Student: A tryptophan sits in a loop of this mostly helical site on the leucine rich repeat variant from Acidihalobacter. What suits such a surface?

The target sequence: MDYAQAYRALSTEERKTLALAADLDPGFRPHLVRDQWSLVKIYFGRRADLGPDEVAQLIEDPDQTVRITCARREDLSAEQVARCVADRDPNLRYFIARNVLLTEEQRQLLLADEDPLVRKAARKGPKRRRLEARPGQAEVIR

The starting 66-residue minibinder: MKEDDKIVLMQVFEAWKKDQPEATVKEQFEMLLFLLVYFQYDNPDDYSEEDLADYKKLKALIKAAN

Backbone model:
């Protein structure tokens, strides 16, 4: 199958449905992760079955909504967490401050952050590791 | 919803809106709902009945907007 041609033929709504499909044909994954539309990438980025390269692409996406969606993931590398801690966007630093993978050294850096909301998030500290997929996160609106 | 979360949510949404001028009203509500769910389910001890009510209102508006 020519996946690029097939993907281009899909509407935005069909692409969002595809991103959420339990039986997603893997030939579409490169196109979903590179879609120009933030909502498609956000829906794709909530999948539990993302590979390391897919996570790497999303956490470096120019759209902060896509990056923020990934800042909660428990499968980030130590380098990816460090990148988020150093991100120029205080909104991204706000979210990574609560990530279960955040080290105490990184929390201490964020306690001295220039942004007062980042400092408050760092005071709360990392959340407990999440158990398996909670239905609410999988229910982001169709 | 805590005041800090509201401030961050609005900053993220307004930046996204500025970068996506072609987004429809329905797509804007979809993004807002995503951000609300993200805050609510990440911080169950931090959300209130008022935050849950706001989520339900947005969900209904998205359904009504077609």
């Amino acid at each position: 199958m020519d996946y690029a041609q097939a993907y281009r033929a899909l509407s935005t709504e069909e692409r969002k449905t595809l991103a959420l499909a339990a039986d997603l044909d893997p030939g579409f994954r490169p196109h979903l992760v590179r879609d120009q539309w933030s909502l498609v990438k956000i829906y794709f980025g909530r999948r539990a079955d993302l590979g390391p390269d897919e996570v790497a692409q999303l956490i470096e996406d120019p759209d902060q909504t896509v990056r923020i969606t990934c800042a909660r993931r428990e499968d980030l590398s130590a380098e990816q967490v460090a990148r988020c801690v150093a991100d120029r966007d205080p909104n991204l630093r706000y979210f990574i401050a609560r990530n279960v993978l955040l080290t105490e050294e990184q929390r201490q850096l964020l306690l001295a952050d220039e942004d007062p909301l980042v400092r408050k998030a760092a005071r709360k500290g990392p959340k407990r590791r999440r158990l398996e997929a909670r239905p609410g996160q999988a229910e982001v609106i169709r | 919803m805590k005041e800090d979360d509201k401030i961050v949510l609005m900053q993220v949404f307004e930046a996204w809106k500025k970068d996506q001028p072609e987004a429809t009203v329905k797509e804007q509500f979809e993004m807002l709902l995503f951000l609300l769910v993200y805050f609510q389910y990440d911080n169950p001890d931090d959300y209130s009945e008022e935050d849950l009510a706001d989520y339900k209102k947005l969900k209904a508006l998205i359904k009504a907007a077609n």

Tutor: We can compare binder mutants, each built on the current lead. All structures and outcomes here come from computation, not from experiment.

Student: Is V12H with M31W and Y38W an improvement or a regression?

Tutor: A large predicted regression, with no reliable placement. Originally, Val12 in binder helix 1 rests against target Gln64, Ile68 and Asn91. In helix 2, Met31 meets target Leu39, Ile42 and Thr65, while Tyr38 grazes target Thr69 and Arg72. Enlarging all three may crowd the interface.

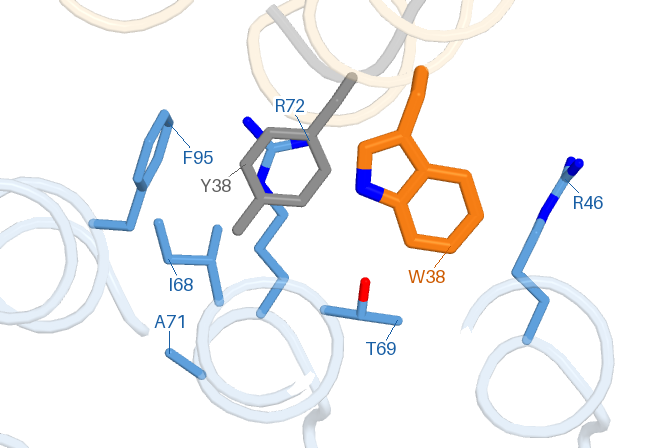
Y38W (old side chain gray, new orange) is shown with target Ile68, Thr69 and Arg72 (blue). Throughout, dashed lines are the polar contacts of just the one model drawn; only those that persist from model to model count as bonds in the text.

Student: Is the K26S, M31T mutant stronger or weaker?

Tutor: Weaker, as modelled. Ser26 in helix 2 loses a faint touch on target Glu13, and Thr31 only brushes target Leu39. Threonine probably lacks methionine's nonpolar reach.

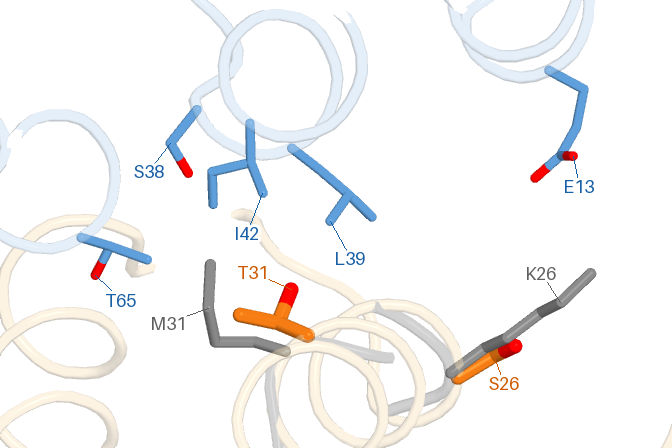
M31T and K26S are shown with target Glu13, Leu39 and Ile42.

Student: Your verdict on E27W, Y41I and D46S: tighter, looser or the same?

Tutor: Looser, by prediction. Trp27 in helix 2 keeps target Trp37 and Leu39 and adds Thr12, but binder Trp16 leaves target Trp37, perhaps displaced. In the binder's loop, Ile41 drops a light contact with target Arg72, and position 46 stays unengaged.

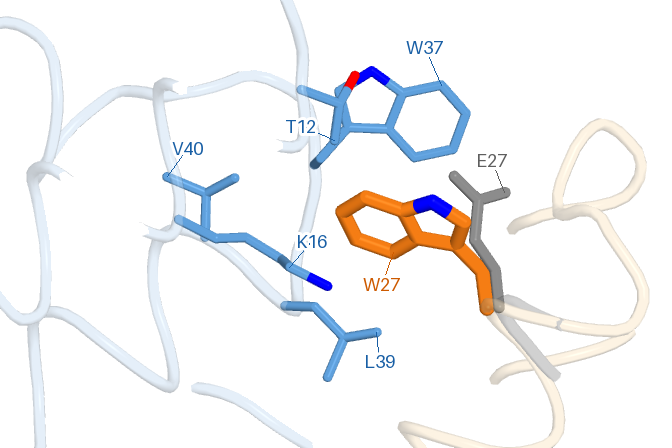
E27W is shown with target Thr12, Trp37 and Leu39.

Student: Do Q11H and F34I impair binding?

Tutor: No, predicted binding improves, making this the current lead. His11 in helix 1 loses a hydrogen bond to target Asn91. Ile34 in helix 2 keeps target Ile42, trading Arg46 and Thr69 for Tyr43. Binder Tyr38 now hydrogen-bonds to target Thr69, so a smaller neighbour may let it settle in.

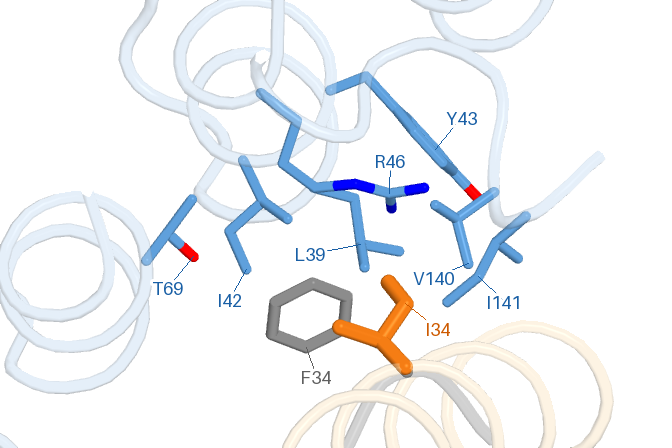
F34I is shown with target Ile42, Tyr43 and Thr69.

Student: Are I34P and Y38R a step forward or back?

Tutor: Far back, with no dependable bound structure predicted. Proline probably distorts helix 2, and arginine replaces a ring nestled among target Arg46, Ile68, Thr69, Arg72 and Phe95, inviting charge repulsion.

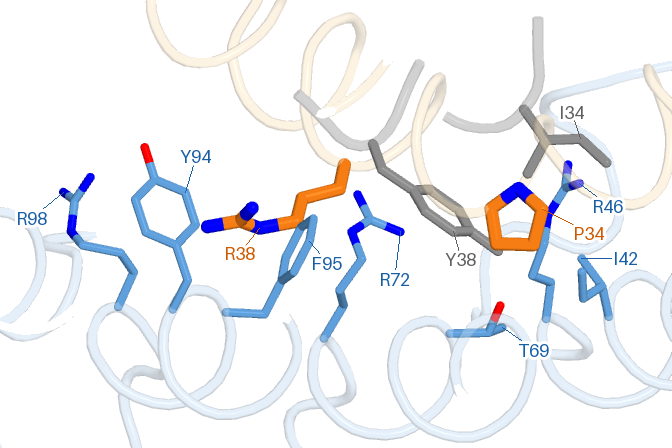
Y38R and I34P are overlaid on the earlier pose, with target Ile42, Arg46 and Arg72.

Student: Does E30W with Y38T bind more strongly or more weakly?

Tutor: Much more weakly, the prediction says, and its placement is uncertain. Glu30 in helix 2 offers a salt bridge to target Lys16 and a hydrogen bond to target Tyr43. Removing its charge along with binder Tyr38's ring plausibly undermines that helix's hold.

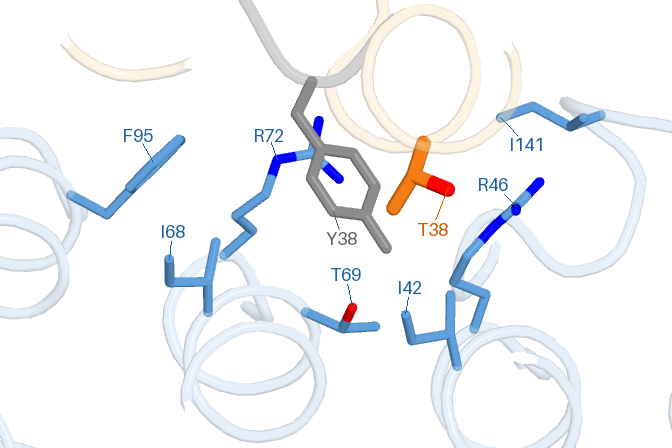
Y38T is overlaid on the earlier pose, with target Ile68, Thr69 and Phe95.

Student: M31H with Y38Q: tighter, looser or unchanged?

Tutor: Far looser, as computed, with no trustworthy contacts to inspect. Polar replacements probably suit neither target Ile42, beside binder position 31, nor target Ile68 and Phe95, beside 38.

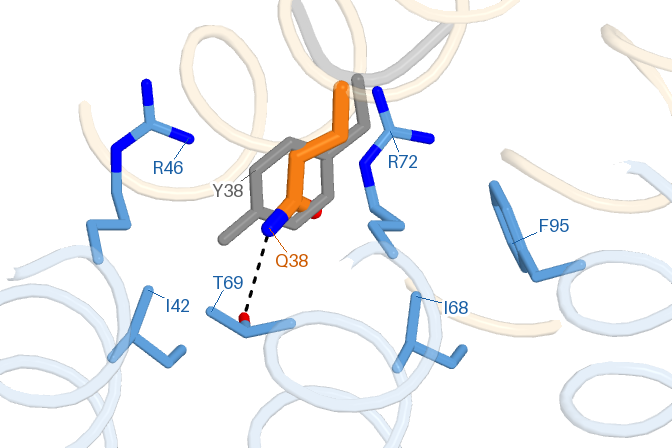
Y38Q is shown with target Ile68, Thr69 and Phe95.

Student: Do V8L, H11F and E27V harm binding?

Tutor: Yes, predicted binding suffers badly, and no clear arrangement emerges. Val8 lies against target Asn91 and Tyr94, with binder His11 nearby, so larger residues may crowd helix 1. Valine also shortens the side chain meeting target Trp37 and Leu39.

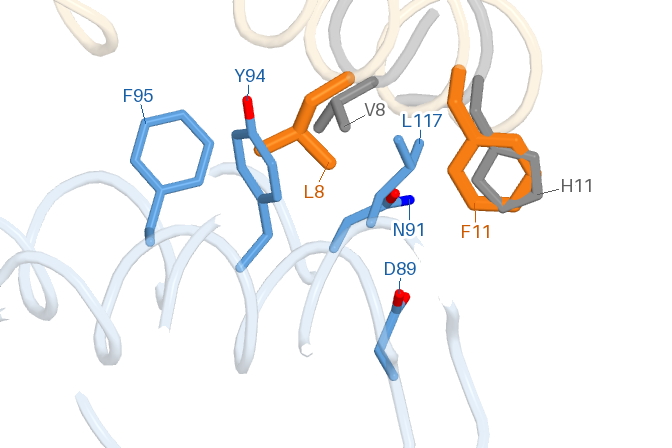
V8L and H11F are overlaid on the earlier pose, with target Asn91 and Tyr94.

Student: Is M31G with D42N an improvement or a regression?

Tutor: A predicted regression. Gly31 has no side chain to cover target Ile42 and Thr65. In the binder's loop, neutral Asn42 gives up salt bridges to target Arg72 and Lys127, and its new contacts with target Phe95 and Arg98 apparently cannot compensate.

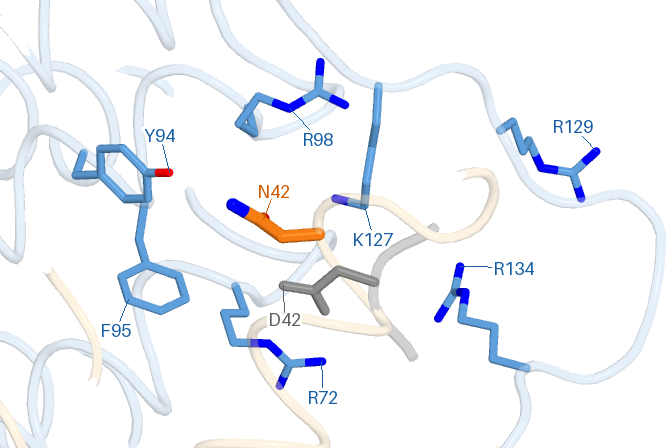
D42N is shown with target Arg72, Arg98 and Lys127.

Student: Is the H11I, K59D mutant stronger or weaker?

Tutor: Neither, it is predicted about on par, so the current lead stays. Binder position 11 still only skims target Asn91. Asp59 in helix 3 gains a salt bridge to target Arg46, but added contacts bring no evident benefit.

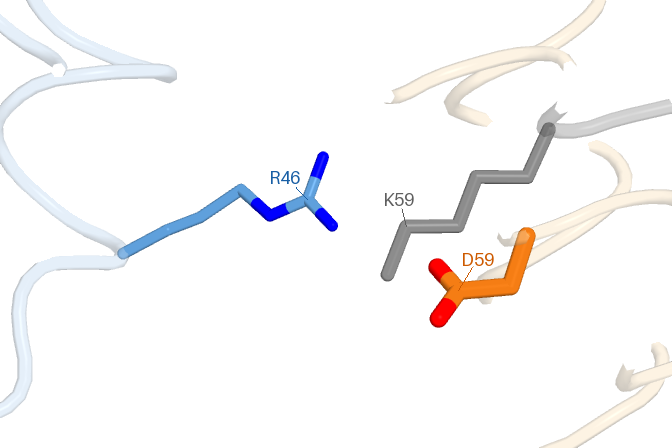
K59D is shown with target Arg46, the old binder overlaid on the new pose.

Student: What is the verdict on E27H with Y41H?

Tutor: Looser, in the model. His27 retains target Trp37 and Leu39, and His41 now brushes target Arg72. However, the binder shifts, and its Trp16 and Gln20 leave target Trp37, which may explain the loss.

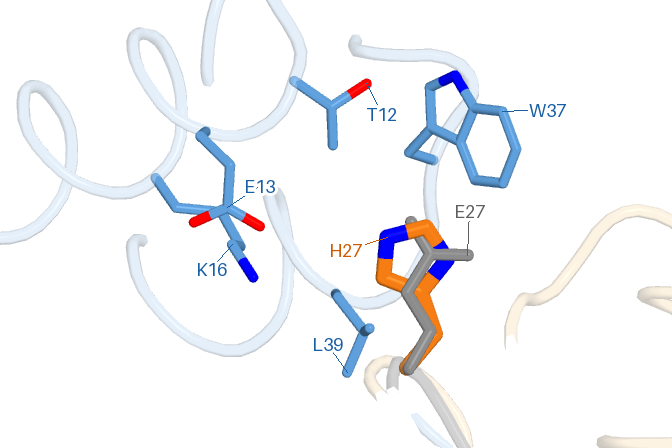
E27H is shown with target Trp37 and Leu39.

Student: Do D4W and I34F impair binding?

Tutor: Yes, computed binding is impaired. Trp4 in helix 1 still touches target Lys120, but loses that salt bridge and the contact with target Leu117. Phe34 touches more of the target than isoleucine does, so bulk alone seems insufficient.

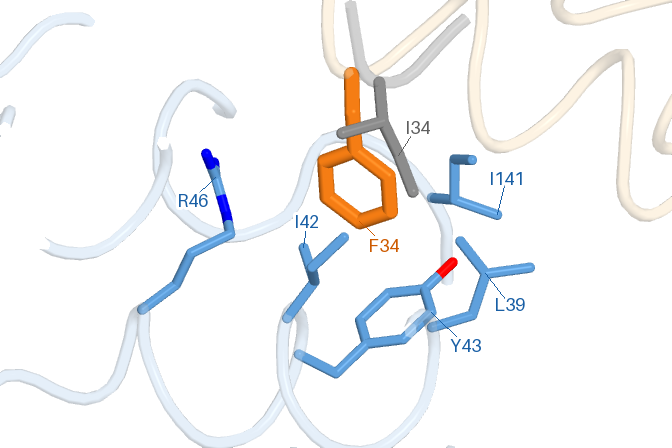
I34F is shown with target Ile42, Tyr43 and Arg46.

Student: Is D5E with F39L a gain or a setback?

Tutor: A large predicted gain, and it becomes the current lead. Glu5 in helix 1 swaps a hydrogen bond to target Tyr94 for a salt bridge to target Lys124, and binder Asp4 now bonds to both. In helix 2, binder Leu39 leaves target Tyr94 but keeps Phe95, and gains a backbone hydrogen bond with target Lys127. The longer acid, the smaller hydrophobe or both could be responsible.

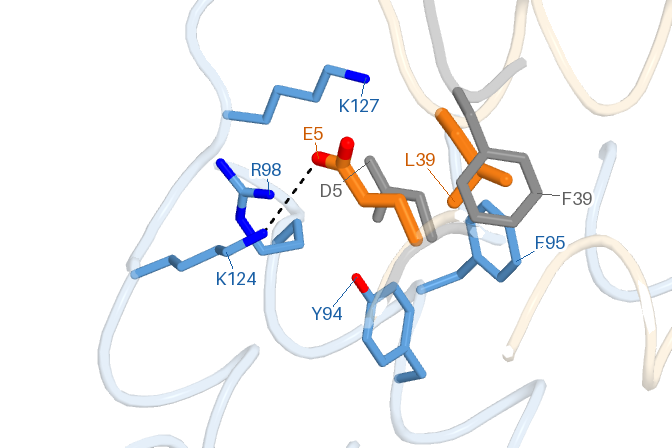
F39L and D5E are shown with target Phe95, Lys124 and Lys127.

Student: Do K2T, E27D and E49P make it stronger or weaker?

Tutor: Stronger, by prediction, and all three join the current lead. Thr2, in the opening loop, hydrogen-bonds to target Lys124, which lysine only grazed and possibly repelled. Asp27 leaves target Trp37 but keeps a salt bridge to target Lys16. Position 49 in helix 3 remains out of contact, while binder Asp42 gains a salt bridge to target Arg129.

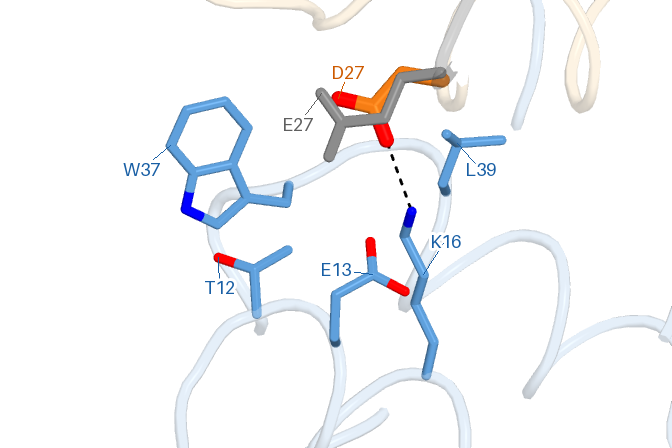
E27D is shown with target Lys16, Trp37 and Leu39.

Student: Y38H, L39F and N43K: tighter, looser or the same?

Tutor: Far looser, as modelled, though the contacts hardly explain so large a drop. His38 keeps tyrosine's partners except target Arg46. Phe39 regains target Tyr94 but loses the bond to target Lys127. In the binder's loop, Lys43 newly brushes target Arg130, a like charge.

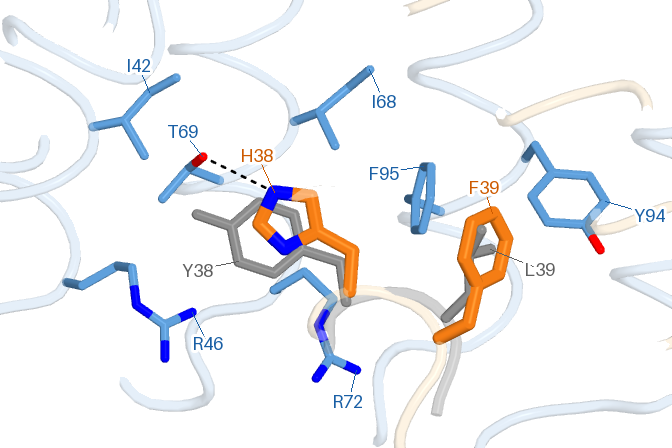
Y38H and L39F are shown with target Arg46, Tyr94 and Phe95.

Student: Do H11R and D45L hurt binding?

Tutor: Yes, it is expected to weaken. Arg11 gains bonds to target Asn91 and Asp115, and loop residue Leu45 now grazes target Arg46 and Ala48. But binder Thr2 loses its hydrogen bond to target Lys124, and binder Asp42 its salt bridge to target Arg129, perhaps outweighing those gains.

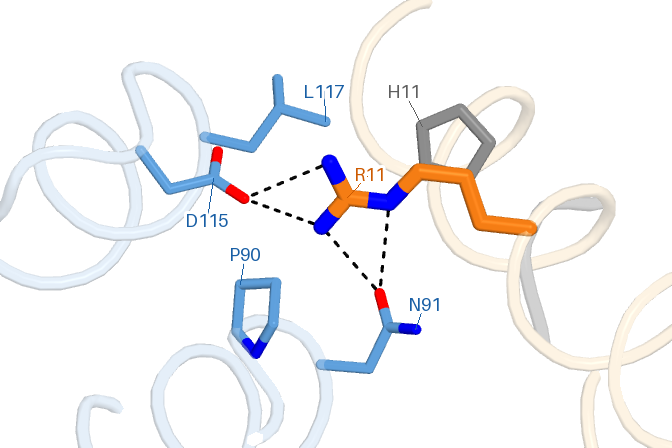
H11R is shown with target Asn91 and Asp115.

Student: Which design ranks highest overall?

Tutor: The one carrying K2T, D5E, Q11H, E27D, F34I, F39L and E49P. It is predicted to bind far better than the start, with a confidently modelled interface.

Its sequence: MTEDEKIVLMHVFEAWKKDQPEATVKDQFEMLLILLVYLQYDNPDDYSPEDLADYKKLKALIKAAN

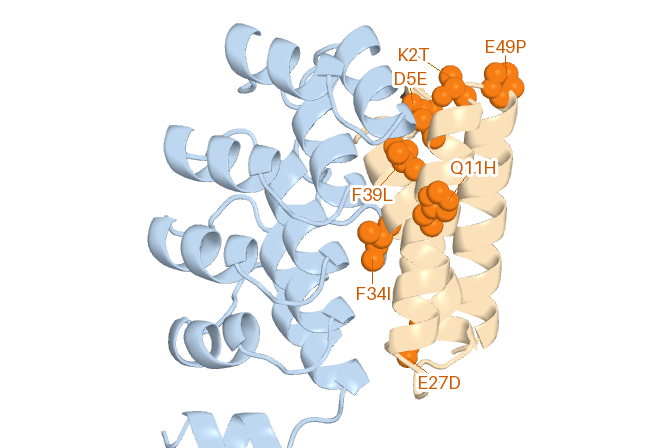
The final complex shows the target in pale blue and the binder in pale orange, with side chains that differ from the start as orange spheres.

Student: So what does this target want from a binder?

Tutor: The predictions favor moderately sized nonpolar side chains in the middle: binder Val8 and Leu39 on target Phe95, binder Val12 on target Ile68, and binder Met31 and Ile34 on target Ile42. Binder Trp16 lies against target Leu39 and Thr65, while binder Tyr38 combines ring packing with a hydrogen bond to target Thr69.

Around that core, they favor acids at binder positions 4 and 5 facing target Lys124, at 27 and 30 facing target Lys16, and at 42 facing target Arg72 and Arg129, plus a small polar residue at 2.

Because the mutations come in groups, individual preferences remain inferences. Still, the predictions argue against replacing binder Met31 or Tyr38, removing those acids, putting proline inside helix 2, or adding bulk merely to touch more of the target.